Client: How does a binder grip a helical surface crowded with acidic side chains, with a few leucines and basic residues among them? That is the problem posed by this site on the CATRA-Associated Small Protein domain-containing protein from Streptomyces.

The target sequence, possibly one domain of the protein, is: MSTTEGAAMIDRETAGEASLALRLMLKEWRLTPEAWAEVAEVLDMLSAAVAAGKAAKVAELTGELDEWSGGRVTRITADDRVPLPEPERERVVALVHALAPDSPPDDRRPAPEPAERT

The starting minibinder, 65 residues long, is: SKSRKDQWVIYSRALARAESEEEREALRRYMRQIFGASPEEIEKQFKKYSERRERRLRRKKKAAQ

Computed backbone of the complex, before any changes:
Amino acid sequence: MSTTEGAAMIDRETAGEASLALRLMLKEWRLTPEAWAEVAEVLDMLSAAVAAGKAAKVAELTGELDEWSGGRVTRITADDRVPLPEPERERVVALVHALAPDSPPDDRRPAPEPAERT
Amino acid sequence: SKSRKDQWVIYSRALARAESEEEREALRRYMRQIFGASPEEIEKQFKKYSERRERRLRRKKKAAQ
Repeated sequence: MSTTEGAAMIDRETAGEASLALRLMLKEWRLTPEAWAEVAEVLDMLSAAVAAGKAAKVAELTGELDEWSGGRVTRITADDRVPLPEPERERVVALVHALAPDSPPDDRRPAPEPAERT
Repeated sequence: SKSRKDQWVIYSRALARAESEEEREALRRYMRQIFGASPEEIEKQFKKYSERRERRLRRKKKAAQ
């Protein structure tokens, strides 16, 4: 049984747009710690929506993230802008992996079968 | 490669977020030049992402009340 079952229920366009937003977040976003706390709440909801396979919700939350990429909030000029914090970074990487099939291409762990063979 | 599809989404979203007509016109020109998109295709993207954004912002405002 794949751990990405919910993500597989999401259409390619929606999953691709979410993956793109998260990849940009990983590489380019610099926000204050307070802004990252707000983004973390969106990431919590996004993780739940992906696991539930709710494509409409994933698309909505992707739009929420996109608002941050316009630079309106990120133009805080003080030295308090930081990249995505390490604890959130691992979670975001896992989300990108779930939304973009790449790494292990197969589920080589067979379900513990009851020696079936009939 | 998928980079053209990603760029198309990026520009479509930027068009919907743009705050001035000058920025919107510049984005429309770039989308026509880079992607060969017709004005109709660009307008379709603008309406699609603007409506998504407006609907999302309305829901967010209602949830905050």

Consultant: Its first and third helices face the site. All structures and binding outcomes discussed here are model predictions, not measurements.

Client: The first trial changes binder Tyr49 to Glu. The tyrosine lies against target Glu17 and hydrogen-bonds to it. What happens?

Consultant: The variant ranks lower than the start, so Tyr49 stays. The binder can no longer be placed reliably. Swapping a hydrogen-bond donor for a carboxylate probably brings repulsion from target Glu17.

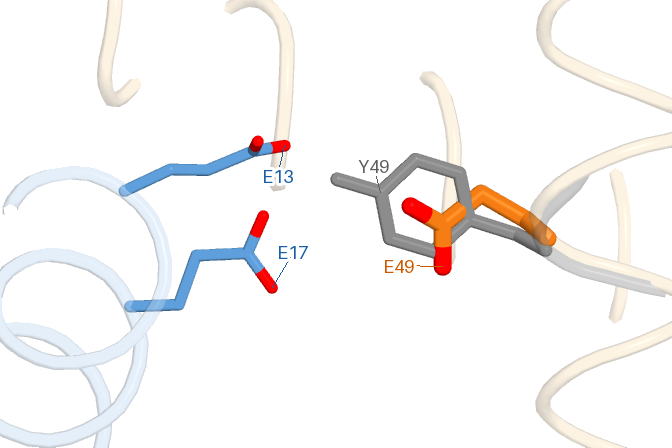
Tyr49 to Glu, laid onto the earlier pose, with the old side chain gray, the new one orange, and target Glu13 and Glu17 blue. Dashes in these pictures mark polar contacts in a single prediction; the discussion ignores those that don't recur across predictions.

Client: What about Lys62 to Ala, in the binder's third helix? The lysine has no lasting contact with the target.

Consultant: The predicted effect is positive, making this the best design so far. Alanine makes no steady contact either, so the interface does not explain the gain.

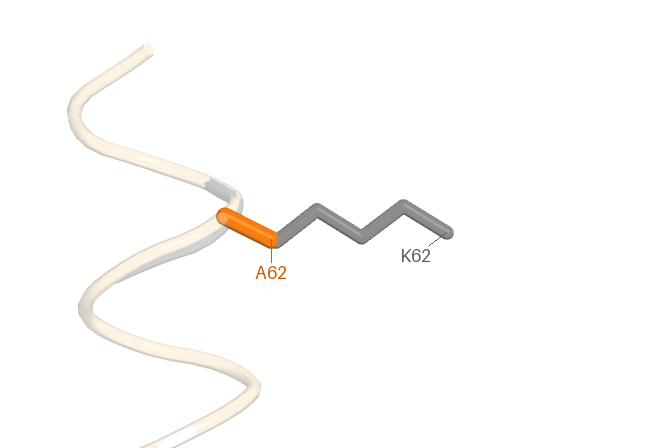
Lys62 to Ala, with the old binder laid onto the new pose and no target residue near enough to draw.

Client: Nearby, binder Lys60 rests on target Glu64 and forms a salt bridge with it. How does Lys60 to Asn fare?

Consultant: It ranks far lower and is dropped. No dependable pose emerges, but asparagine is short and neutral, so it presumably cannot replace lysine's reach and charge along this acidic stretch.

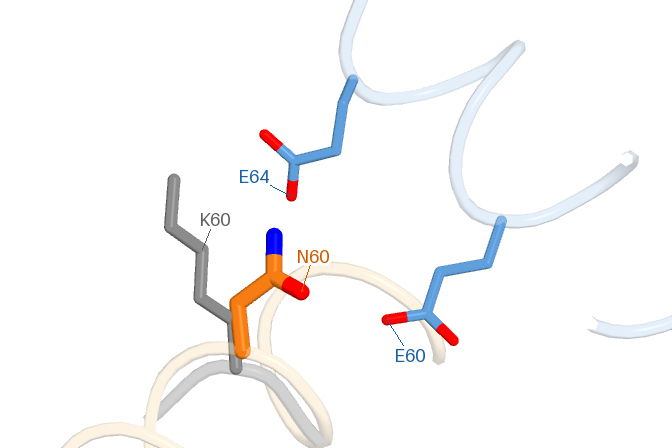
Lys60 to Asn, laid onto the earlier pose, beside target Glu60 and Glu64.

Client: Next come two mutations together, Tyr30 to Gln in the binder's second helix and Arg58 to Ala in its third. Neither original residue consistently touches the target.

Consultant: The pair is computed to be strongly favorable, and both are carried forward. The new residues also lack steady target contacts, which leaves the gain unexplained, and neither can be credited alone.

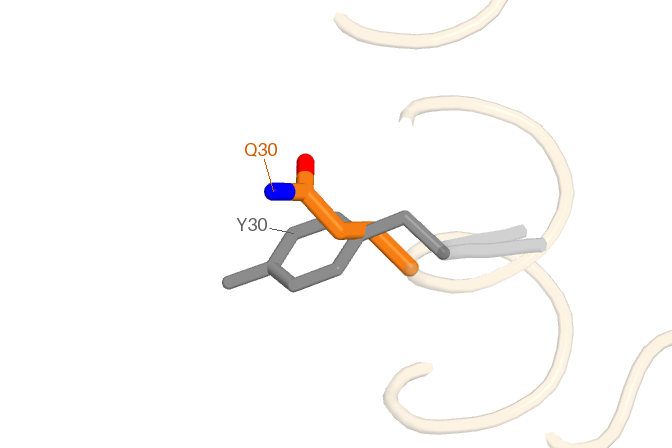
Tyr30 to Gln, with no target residue close enough to show.

Client: Arg17, in the binder's first helix, touches target Asp66 and Ser69, forming a salt bridge with the aspartate. What does Arg17 to Gln do?

Consultant: Its predicted effect is strongly negative, so arginine stays. Glutamine hydrogen-bonds to the Asp66 backbone, the pose shifts, and binder Arg13 gains a salt bridge to Asp66. These contacts apparently cannot make up for the original charge pair.

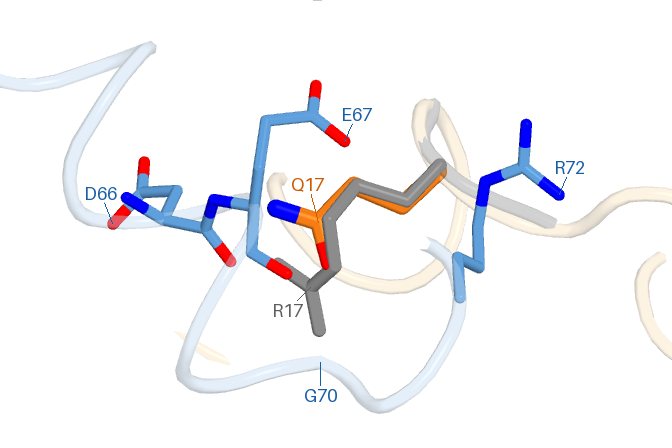
Arg17 to Gln, with the old binder laid onto the new pose, near target Asp66, Glu67, Gly70 and Arg72.

Client: And Lys2 to Phe, in the binder's opening loop? The lysine touches target Leu24 and pairs with Glu28.

Consultant: That ranks higher and becomes the best design so far. Phenylalanine settles against target Leu20, Arg23, Leu24 and Lys27, while binder Glu19 stops resting on target Arg72. Covering the leucines and the hydrocarbon stems of the basic residues likely outweighs the lost salt bridge.

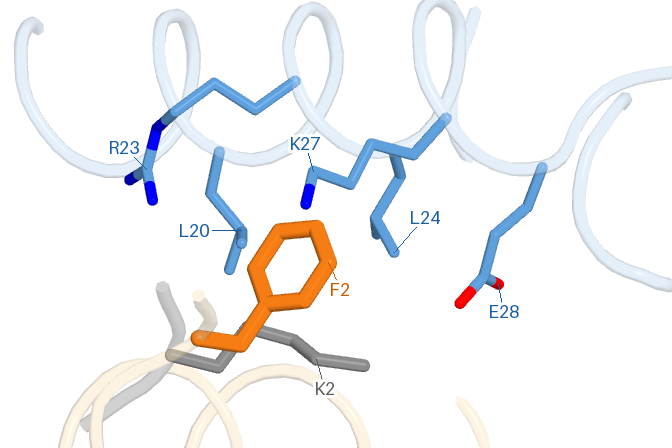
Lys2 to Phe among target Leu20, Arg23, Leu24, Lys27 and Glu28.

Client: Val9, in the binder's first helix, sits against target Glu17 and Leu20. What comes of Val9 to Asn?

Consultant: It is computed to be unfavorable, and valine remains. Asparagine hydrogen-bonds to Glu17 and still touches Leu20, while a salt bridge between binder Glu19 and target Arg72 disappears. The new hydrogen bond may not repay the cost of stripping water from an amide beside a leucine.

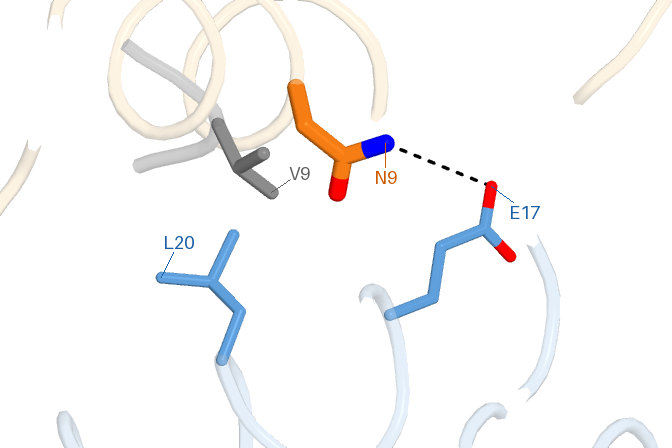
Val9 to Asn beside target Glu17 and Leu20.

Client: Another trial combines Arg17 to Tyr with Arg53 to Asp. Binder Arg17 now bridges to target Asp66 and touches Gly70, while Arg53, in the third helix, bridges to target Glu67. Both lie near the like charge of target Arg72.

Consultant: The variant ranks far lower, and neither mutation is kept. Its pose is uncertain. Removing two positive charges and adding an acid probably suits this acidic patch poorly, though the two effects cannot be separated.

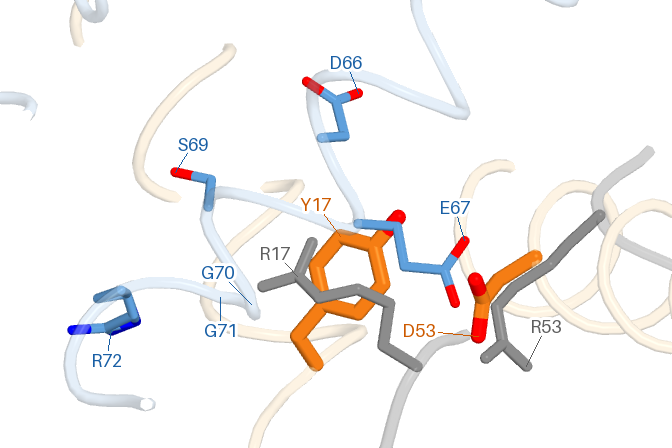
Arg17 to Tyr and Arg53 to Asp, near target Asp66, Glu67, Gly70 and Arg72.

Client: What of Asp6 to Ile? In the binder's first helix, the aspartate touches target Leu20 and forms a salt bridge with Arg23.

Consultant: This is computed to be strongly unfavorable, so Asp6 stays. The model finds no convincing placement. Isoleucine could suit the leucine, but pairing with target Arg23 seems to matter more.

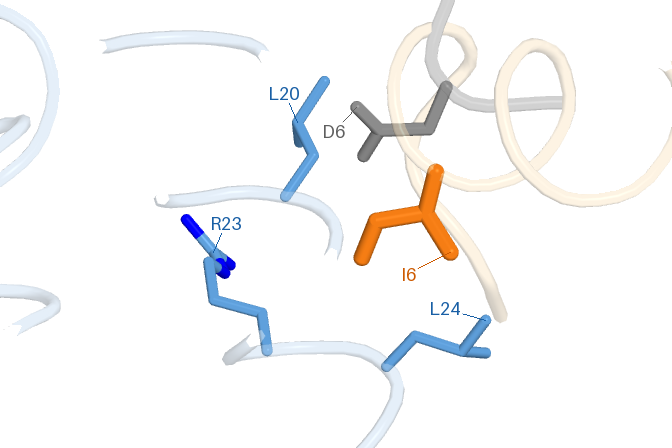
Asp6 to Ile with target Leu20, Arg23 and Leu24.

Client: Suppose Arg17 to Asn comes with Lys48 to His. Binder Arg17 pairs with target Asp66, and Lys48, in the third helix, with target Glu13.

Consultant: The predicted effect is strongly negative, and both are dropped. Asparagine reaches the Asp66 backbone with a hydrogen bond and touches target Gly70, but histidine has no stable partner. Binder Val9 and Tyr49 lose their packing against target Glu17, and the binder's Glu19 bridge goes too. Losing both positive charges is a plausible cause, with the shares unknown.

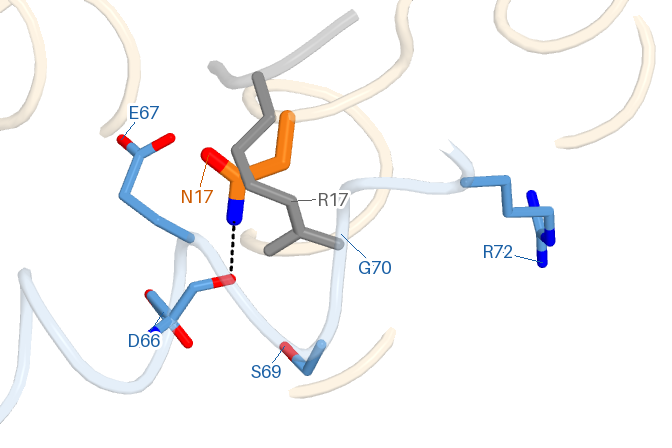
Arg17 to Asn near target Asp66, Gly70 and Arg72.

Client: How about Arg4 to Tyr, early in the binder's first helix? The arginine has no regular target contact.

Consultant: It ranks about level with the best design so far and is not adopted. Tyrosine touches Glu116 near the target's C-terminus, a contact that appears to add little.

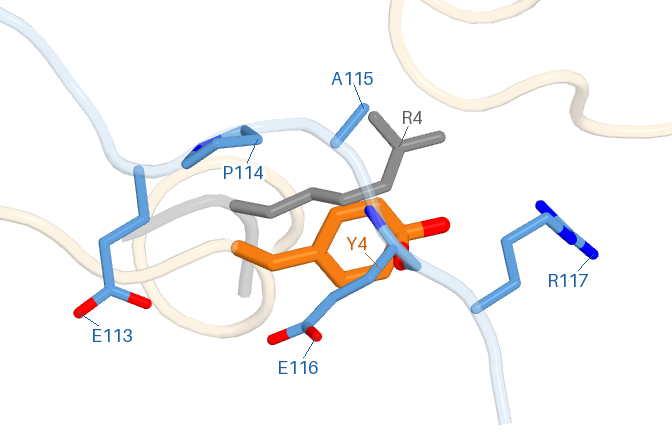
Arg4 to Tyr with target residues Glu113 through Arg117.

Client: And Arg17 to Thr alone, replacing the binder side chain that meets target Asp66 and Gly70?

Consultant: That ranks lower, so arginine is retained. Threonine touches Asp66 without a salt bridge, and binder Val9 loses contact with target Glu17. The missing charge is again the likely cost.

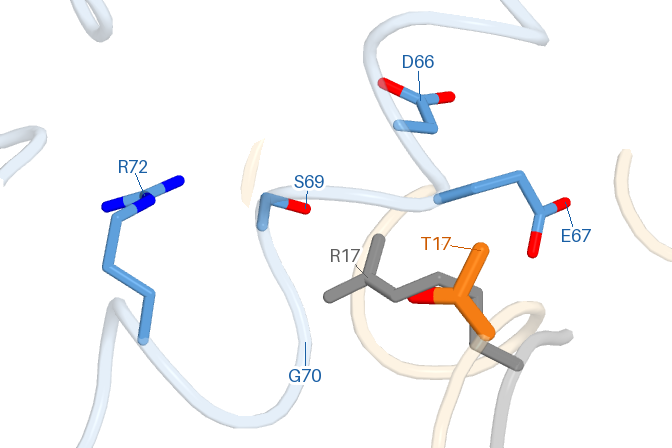
Arg17 to Thr near target Asp66, Gly70 and Arg72.

Client: Arg56, in the binder's third helix, lies across target Glu60, Gly63 and Glu67. It hydrogen-bonds to the Gly63 backbone and bridges to Glu64 and Glu67. What follows from Arg56 to Met?

Consultant: The predicted effect is roughly neutral, and Arg56 stays. Methionine rests against all four of those target residues, although binder Lys60 and Glu19 also lose their salt bridges. Packing by a long side chain may be enough here. The result also suggests that the bridge to target Glu64 is not the whole explanation for Lys60's sensitivity.

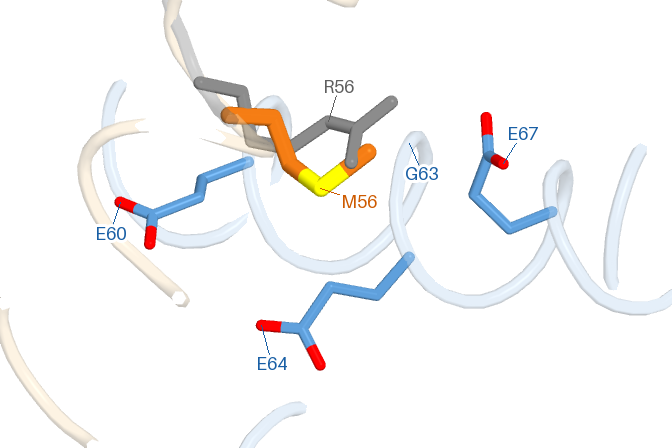
Arg56 to Met with target Glu60, Gly63, Glu64 and Glu67.

Client: Binder Glu19, in a loop, forms that salt bridge with target Arg72. What about Glu19 to Lys?

Consultant: The ranking is essentially unchanged, and the mutation is not carried forward. Lysine finds no steady partner, which suggests the bridge is dispensable.

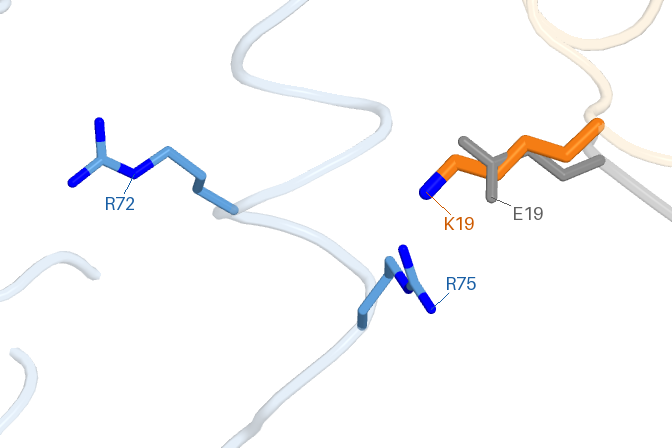
Glu19 to Lys near target Arg72 and Arg75.

Client: How does Arg17 to His compare, given the binder arginine's bridge to target Asp66 and contact with Gly70?

Consultant: It is computed to be unfavorable and is set aside. Histidine touches Gly70 and hydrogen-bonds to target Glu67, while binder Val9 comes away from target Glu17. Being shorter and mostly neutral, histidine is probably a poor substitute for the Asp66 bridge.

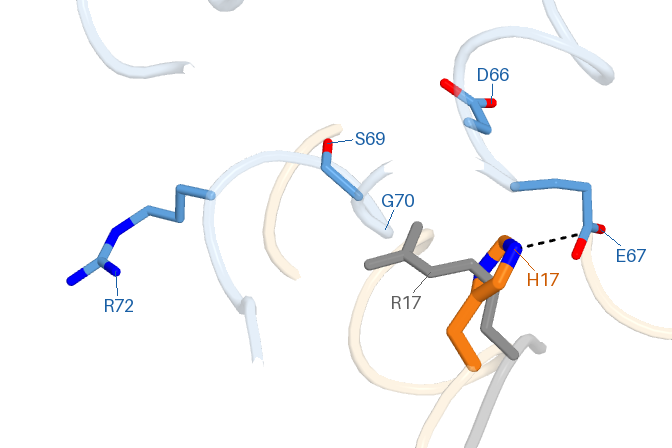
Arg17 to His near target Asp66, Glu67 and Gly70.

Client: What does Arg4 to Lys do, where the binder's arginine has no steady target partner?

Consultant: It is computed to be about neutral, so Arg4 remains. Lysine likewise makes no lasting contact, and the binder's Glu19 bridge is lost at no apparent cost.

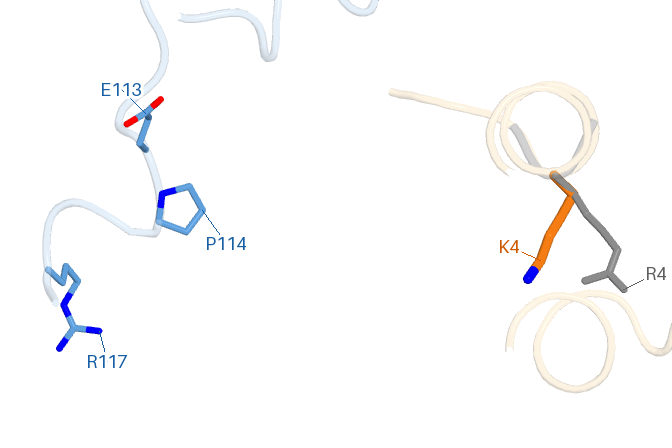
Arg4 to Lys with target Glu113, Pro114 and Arg117.

Client: And Arg4 to Asn, at that same unpaired binder position?

Consultant: It ranks about the same and is not kept. The pose shifts, with binder Asn4 and Lys5 touching target Pro110, binder Glu41 touching target Pro114, and the Glu19 bridge gone. These contacts near the target's end seem to offer little.

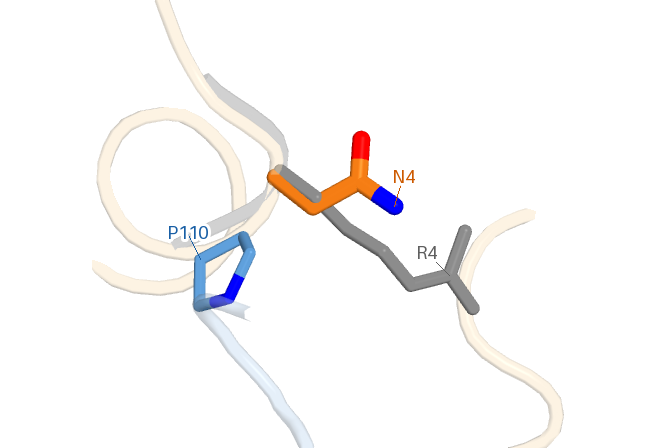
Arg4 to Asn, with the old binder laid onto the new pose, beside target Pro110.

Client: What about Ser1 to Gln together with Asp6 to Glu? Ser1, at the binder's tip, hydrogen-bonds to target Lys27, while Asp6 touches target Leu20 and pairs with Arg23.

Consultant: The predicted effect is negligible, and neither is adopted. Glutamine only grazes target Lys27 and Arg109, while glutamate preserves both of the aspartate's contacts. That fits a need for negative charge at position 6, although the mutation is not tested alone.

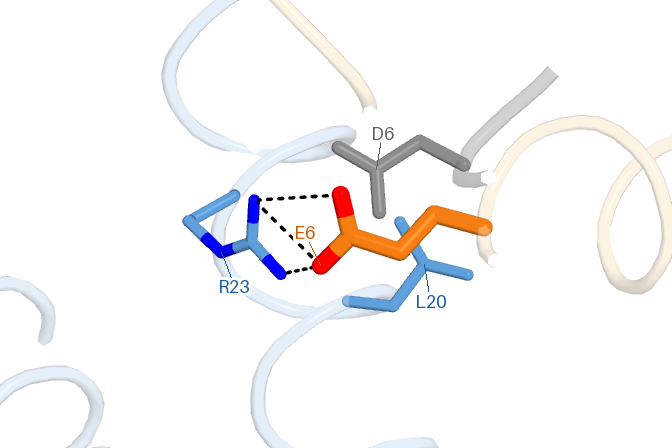
Asp6 to Glu beside target Leu20 and Arg23.

Client: Which design is best overall?

Consultant: The one carrying Lys2 to Phe, Tyr30 to Gln, Arg58 to Ala and Lys62 to Ala. It ranks far higher than the start, and its interface is predicted with confidence.

Its sequence is: SFSRKDQWVIYSRALARAESEEEREALRRQMRQIFGASPEEIEKQFKKYSERRERRLARKKAAAQ

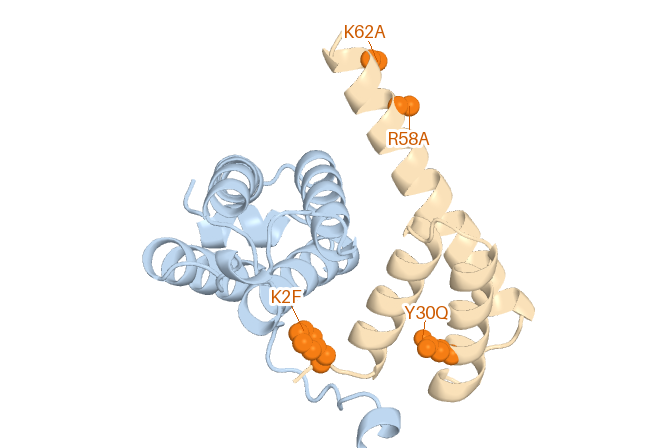
The whole final complex, with the target pale blue, the binder pale orange, and side chains that differ from the start as orange spheres.

Client: So what does this target want from a binder?

Consultant: The predictions favor long, positive side chains facing its acids. The clearest cases are binder Arg17 opposite target Asp66, where every variant tried ranks lower, and binder Lys60 opposite target Glu64. Binder Arg13, Lys48, Arg52 and Arg53 add salt bridges whose individual worth is untested, while position 56 accepts either arginine or methionine.

Around target Leu20 and Leu24, the predictions favor nonpolar cover from binder Phe2 and Val9, alongside the untested Ile10. They also favor an acid at binder position 6 for target Arg23, and Tyr49 against target Glu17. Binder positions 4 and 19 tolerate the changes tried, and the gains from Ala62 and from Gln30 with Ala58 come without steady target contacts.

The changes to avoid, on these predictions, are acids facing the target's acids, shorter neutral residues at binder positions 17 and 60, a polar amide at position 9, and a hydrophobic residue in place of the acid at position 6.